Changing a nanobody against Klebsiella pneumoniae RbsB

The target is RbsB, the periplasmic ribose-binding protein of Klebsiella pneumoniae.

Target sequence: MVFVGSDERESGTLQMEALAKLANYKGNVAIMIGNLTDAGALQRTKDVEQVVAKYPAMKVVQKQPANYSRSEGMDLMQNWTGNGEAIDIVAANNDEMAIGAAMALEKSQKKLLIGGSTPPRTG

Starting nanobody, numbered sequentially along the chain: QVQLQESGGGLVQAGGSLRLSCAASGRTFSIDTMGWFRQAPGKEREFVAAVSWSDGSTYNADSVKGRFTISRDNAKNTVSLQMNSLKPEDTAVYYCAARLKDYWALGGSAYWGQGTQVTVSS

Folding the sequences together gives this model.
């Protein structure tokens, strides 16, 4: 597992461009939405989708709310992995949901890029 | 389904040029982005360039910026890659890729060609 954060003050564009570069512009993207009634979360999600749309080997395969919650991010990631979803990149609107996703993968040997509000880290 | 067929690969001396083409056929009306990746032996497949089907915007990897130009021909459903100032490190199999729109708000499907070999001799 590789945890990669993003600054939550950045637009979804900057977050997703950093993740795309680390993923060598390929892979399946899952988006964790902060809150469906939050215009900022919706705009960041749209920004992520617009970046993914640039690159023919990337696609969004899941887009679900986790309500800025660490525990809901963990539950959502567990659901995705339990259903056998082919996910390579998780773009979360904030660090709490990204941390939750990382916690869900702690015992897994899967290699995923996970982005939140902390700048991306390699390796 | 969409089928992609690359052409234009070959052997060229360093400093030379090649033009690759990729023709799309099948259900091409939903293509939203096409582009090129390459893979050298023992390395991961890496992004080279992409073009948006709707507005023609182009995107290049840093390693080829200023040397490679991607373009599209809407009438022929073709994307081309003009490769100038070629270097031995550009030697690879070049793959065409396309992504189709997702009309239901989920991610679209990605399709790949079979690849065309480009070899740049010193």

All structures and binding changes described here are computed predictions, and none has been measured.

Candidate 1. Thr33Asp changes a CDR1 residue that hydrogen-bonds to the backbone of target Ala53 and rests against target Pro56. The change is predicted to destabilize the complex relative to the starting design. The variant cannot be placed reliably, but a charged carboxylate probably suits the nonpolar proline ring poorly.

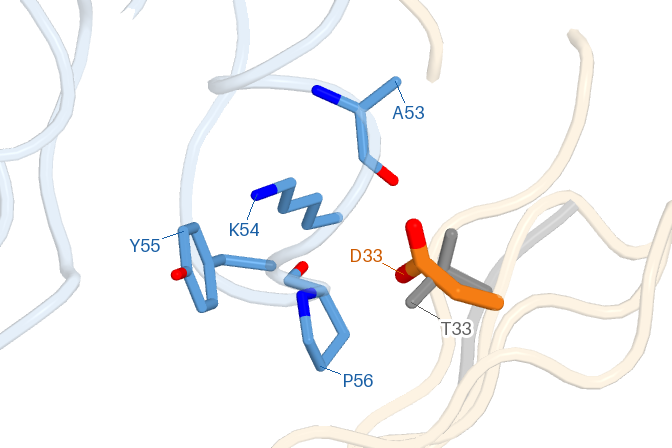
Thr33Asp laid onto the earlier pose, with the old side chain in gray, the new one in orange and target Ala53 to Pro56 in blue. Here and below, any dashes link polar atoms that lie close in one sampled model; the text follows the consensus of the predictions, so the two can differ.

Candidate 2. Ala98Phe replaces a CDR3 alanine that only grazes target Pro56. This is a poorer predicted binder than the starting design. Its position on the target is uncertain; the ring may need more room than this spot offers.

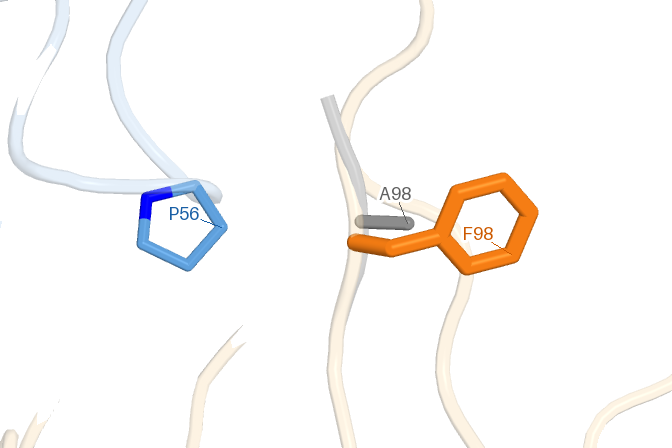
Ala98Phe beside target Pro56.

Candidate 3. Arg99Tyr alters a CDR3 residue that hydrogen-bonds to the backbone of target Val52, Ala53, Tyr55 and Met58 and lies against Ala53, Pro56 and Lys59. It underperforms the starting design in silico. No dependable pose emerges, and tyrosine's hydroxyl is unlikely to replace arginine's spread of hydrogen-bond donors.

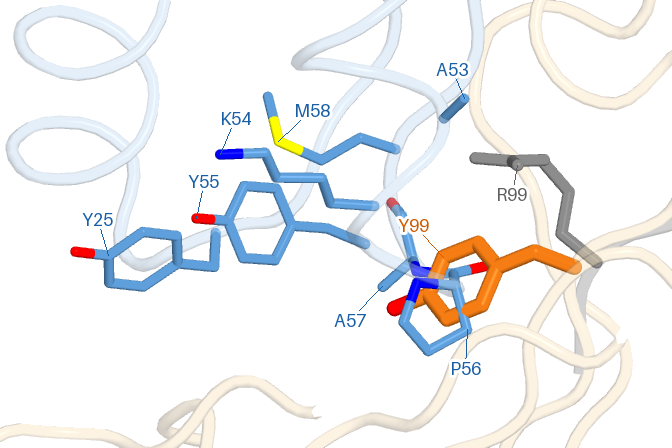
Arg99Tyr laid onto the earlier pose, near target Tyr25 and Ala53 to Met58.

Candidate 4. Thr33Val returns to the threonine that contacts target Ala53 and Pro56. The change is predicted to stabilize the complex, making this the best design so far. Val33 loses the hydrogen bond but stays against Pro56, while framework Phe37 gains contact with target Lys26. Valine has threonine's shape with a methyl in place of the hydroxyl, so nonpolar contact seems to matter more here than the bond.

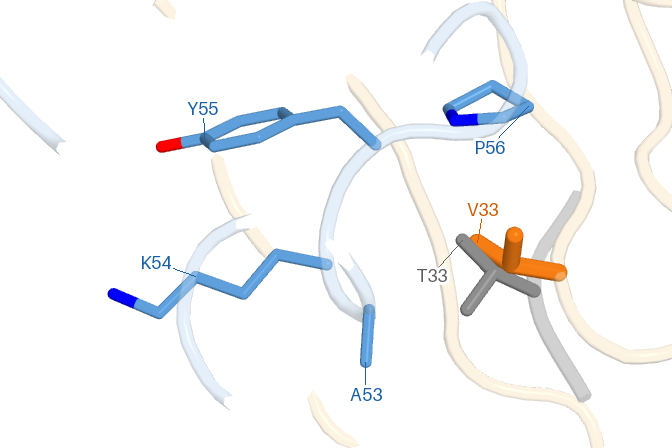
Thr33Val beside target Ala53 to Pro56.

Candidate 5. On the Val33 design, Arg99Met replaces the arginine bonded to the target backbone around Pro56. The result is a much poorer predicted binder, with no trustworthy placement. Methionine is long and flexible too, but its side chain donates no hydrogen bonds, which probably explains the loss.

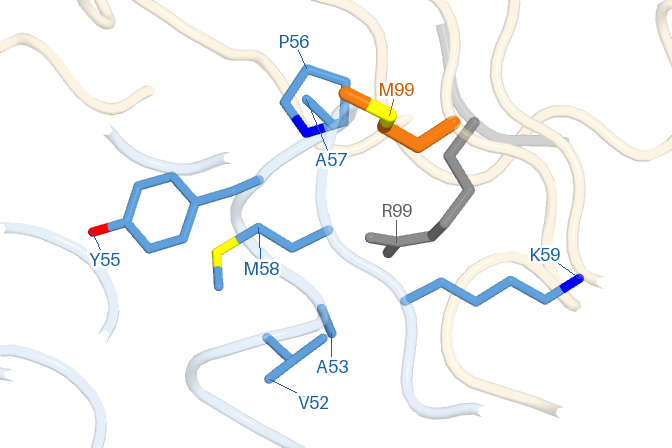
Arg99Met laid onto the earlier pose, near target Val52, Ala53 and Tyr55 to Lys59.

Candidate 6. Ala98Asn changes the alanine at the edge of target Pro56. In silico, it underperforms the Val33 design by a wide margin, and its binding mode is unresolved. Since both an aromatic and a polar replacement fare badly, the loop may need a small residue here to hold its shape.

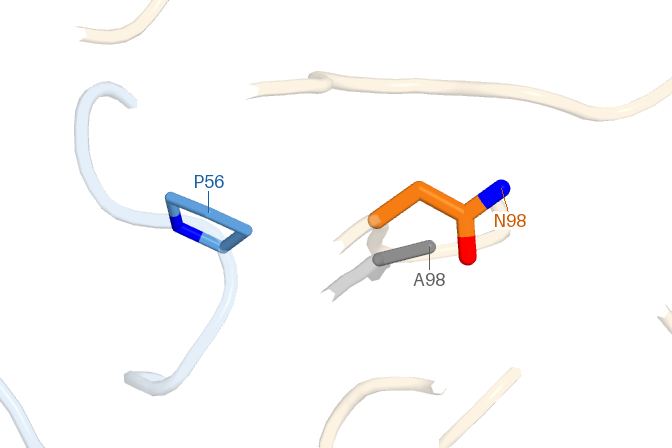
Ala98Asn beside target Pro56.

Candidate 7. Ala97Met lengthens a residue at the base of CDR3 that sits against target Pro56. This is predicted to destabilize the complex severely. Without a reliable pose the cause is unclear, though a long, unbranched chain may fit badly so close to the proline.

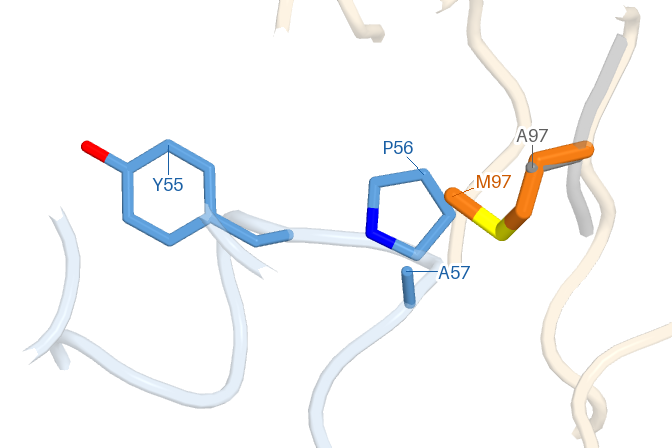
Ala97Met laid onto the earlier pose, near target Tyr55, Pro56 and Ala57.

Candidate 8. Ala98Glu+Arg99Asp replaces both the alanine skimming target Pro56 and the arginine bonded to the surrounding backbone. The pair greatly underperforms the Val33 design in silico and yields no settled pose. The effects cannot be separated, although aspartate would be expected to repel the backbone oxygens that arginine engages.

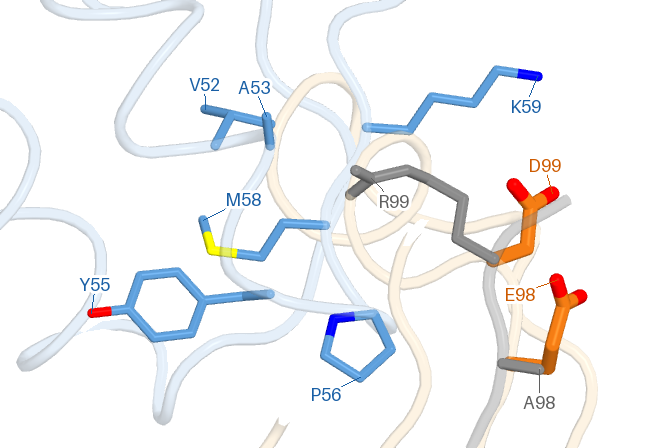
Ala98Glu+Arg99Asp laid onto the earlier pose, near target Val52, Ala53, Tyr55, Pro56, Met58 and Lys59.

Candidate 9. Gly108Arg adds a side chain where CDR3 brushes target Asn28 and Lys59. The variant is a poorer predicted binder than the Val33 design. Arg108 keeps only a faint contact with Lys59. Like charges may repel, or the loop may miss glycine's flexibility.

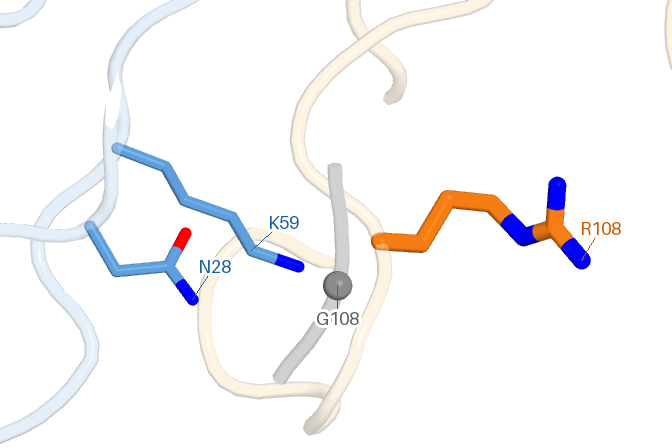
Gly108Arg near target Asn28 and Lys59.

Candidate 10. Tyr59Lys+Leu106Ile changes a CDR2 tyrosine lying against target Lys54 and a CDR3 leucine in marginal contact with target Lys59. Together they are predicted to destabilize the complex strongly, and the pose becomes uncertain. A lysine facing Lys54 could be unfavorable, as could altered branching in CDR3, but neither change is tested alone.

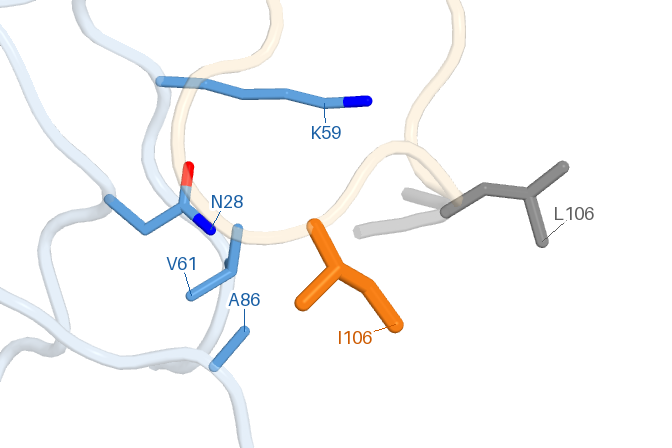
Leu106Ile laid onto the earlier pose, near target Asn28, Lys59, Val61 and Ala86.

Candidate 11. Ala97Ile revisits the alanine next to target Pro56. It outperforms the Val33 design in silico, and the best design so far now carries Val33 and Ile97. The isoleucine contacts both Pro56 and Ala57. Its compact, branched shape probably fills nonpolar space that the longer methionine cannot fit into neatly.

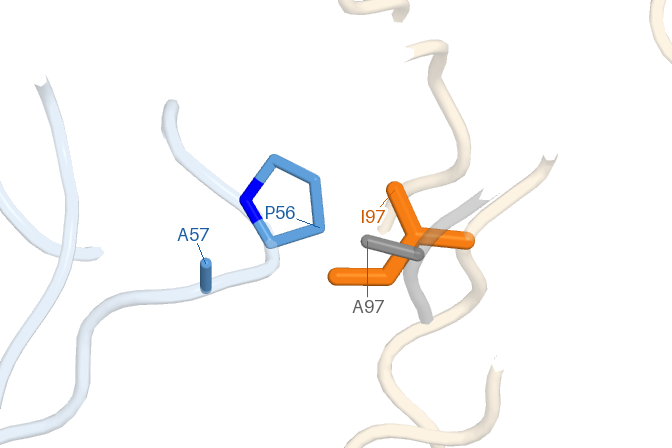
Ala97Ile beside target Pro56 and Ala57.

Candidate 12. Gly107Met replaces a CDR3 glycine that lightly touches target Lys59 and Val60. In silico it performs about level with the best design so far, so it is not kept. Met107 does lie against Val52, Ala53, Lys59 and Val60. The added contact does not explain the flat result, though the cost of ordering a flexible side chain might offset it.

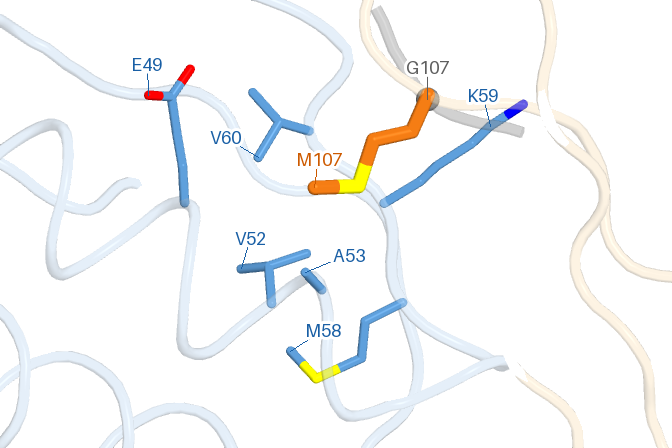
Gly107Met near target Glu49, Val52, Ala53 and Met58 to Val60.

Candidate 13. Gly35Gln+Tyr59Glu changes a CDR1 glycine just within reach of target Pro56 and the tyrosine against target Lys54. This is a far poorer predicted binder than the best design so far, and it cannot be positioned with confidence. Glutamine may crowd the proline, or the tyrosine ring may be missed despite glutamate's complementary charge; either could be responsible.

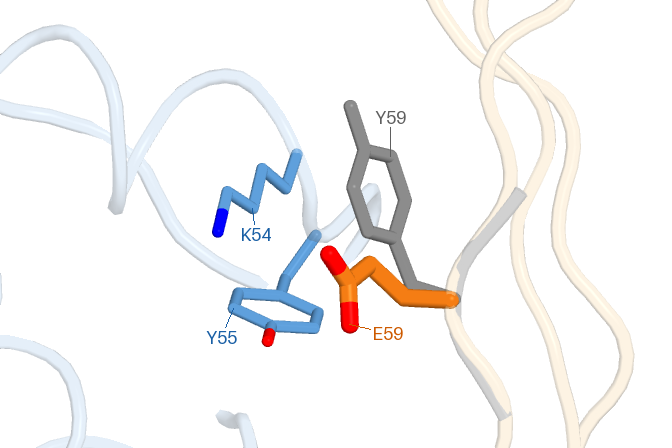
Tyr59Glu laid onto the earlier pose, near target Lys54 and Tyr55.

Candidate 14. Ile97Asn swaps the isoleucine covering target Pro56 and Ala57 for a polar residue of similar size. The swap is predicted to destabilize the complex greatly, leaving no clear pose. An amide probably lacks partners on this patch. Taken with the methionine result, this suggests that the position needs both nonpolar character and a compact shape.

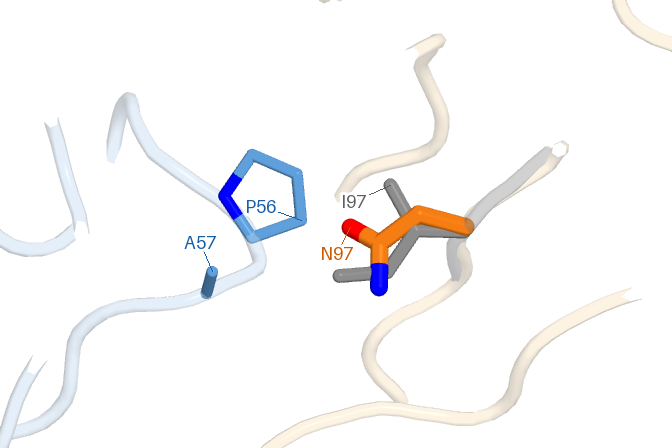
Ile97Asn laid onto the earlier pose, near target Pro56 and Ala57.

Candidate 15. Gly107Met+Ser109Asp changes the glycine near target Lys59 and Val60, along with a CDR3 serine that has no consistent target contact. The pair is a better predicted binder, and both changes join Val33 and Ile97 in the best design so far. Met107 makes the same contacts as before, and Asp109 forms a salt bridge with target Lys59. Since methionine alone makes little difference, the salt bridge is the likely source of the gain, though it may depend on Met107.

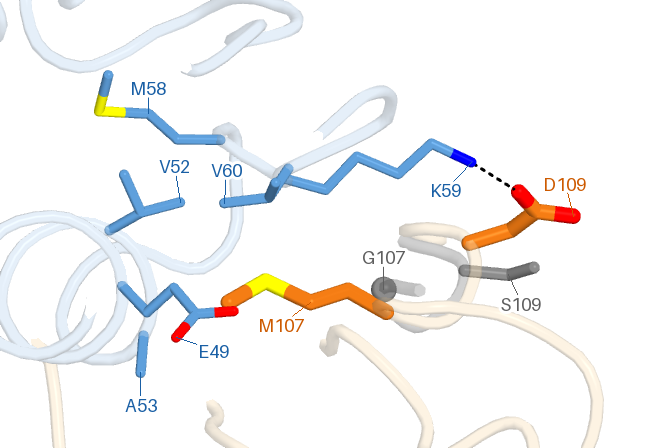
Gly107Met+Ser109Asp near target Glu49, Val52, Ala53 and Met58 to Val60.

Candidate 16. Arg99Lys keeps the positive charge of the residue bonded to the backbone of target Val52, Ala53, Tyr55 and Met58. It heavily underperforms the best design so far in silico. Lys99 retains the other bonds and the Pro56 contact but loses Ala53 entirely, and a new salt bridge between binder Asp62 and target Lys21 does not compensate. The site seems to need arginine's broad, flat guanidinium group as well as its charge.

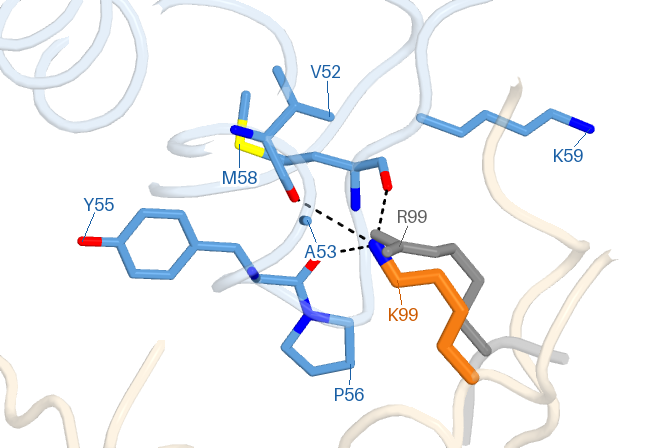
Arg99Lys near target Val52, Ala53, Tyr55, Pro56, Met58 and Lys59.

Candidate 17. Tyr103Glu changes a CDR3 residue with no lasting contact with the target. Predicted binding is essentially unchanged from the best design so far, and the change is not kept. Glu103 also stays clear of the target, which probably explains the indifference.

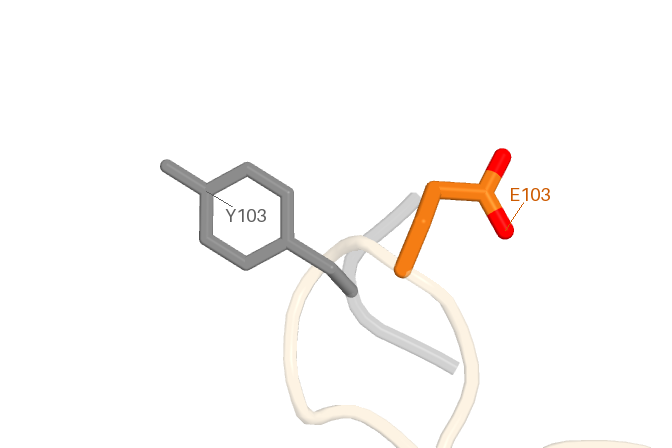
Tyr103Glu with the old binder laid onto the new pose, and no target residue close enough to draw.

The best design overall is candidate 15, carrying Thr33Val+Ala97Ile+Gly107Met+Ser109Asp. It is a far better predicted binder than the starting nanobody, and its interface is modelled with confidence.

Final sequence: QVQLQESGGGLVQAGGSLRLSCAASGRTFSIDVMGWFRQAPGKEREFVAAVSWSDGSTYNADSVKGRFTISRDNAKNTVSLQMNSLKPEDTAVYYCIARLKDYWALMGDAYWGQGTQVTVSS

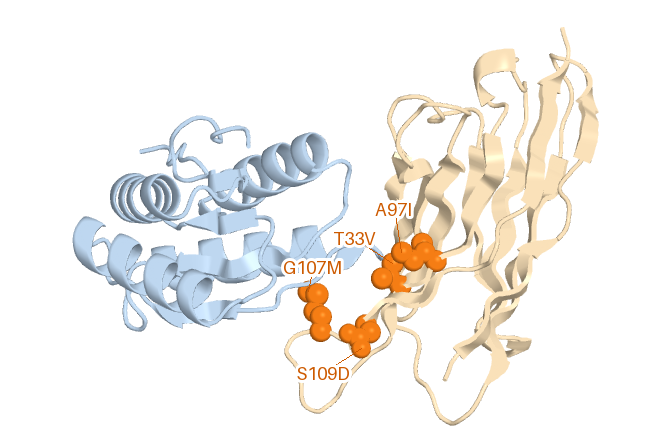
The final complex, with the target in pale blue, the binder in pale orange and the changed side chains as orange spheres.

The predictions favor a binder that surrounds the target's Pro56 loop with compact nonpolar side chains. Branched Val33 and Ile97 suit this patch, supported by binder Ala50 on Pro56 and Trp112 on Ala57. They also favor keeping arginine at binder position 99, where it bonds to the backbone of Val52, Ala53, Tyr55 and Met58 and every replacement tried fares worse. Nearby, an acidic residue at position 109 pairs with target Lys59, alongside a Met107 that brings no clear predicted gain alone.

Aromatic residues flank this core: binder Phe37 and Phe47 meet target Tyr25, and Tyr59 meets target Lys54. At the edges, binder Glu44 and the backbone of Arg45 hydrogen-bond to target Asn24 and Lys26 respectively, and Leu106 lies along the target from Val60 to Gln62. These contacts are not tested individually.

The predictions argue against aspartate at binder position 33, long or polar side chains at 97, anything larger than alanine among the residues tried at 98, and arginine at 108 beside the target's lysine. Tyr59 and Gly35 are best kept as a precaution, since they are changed only in pairs that fare badly.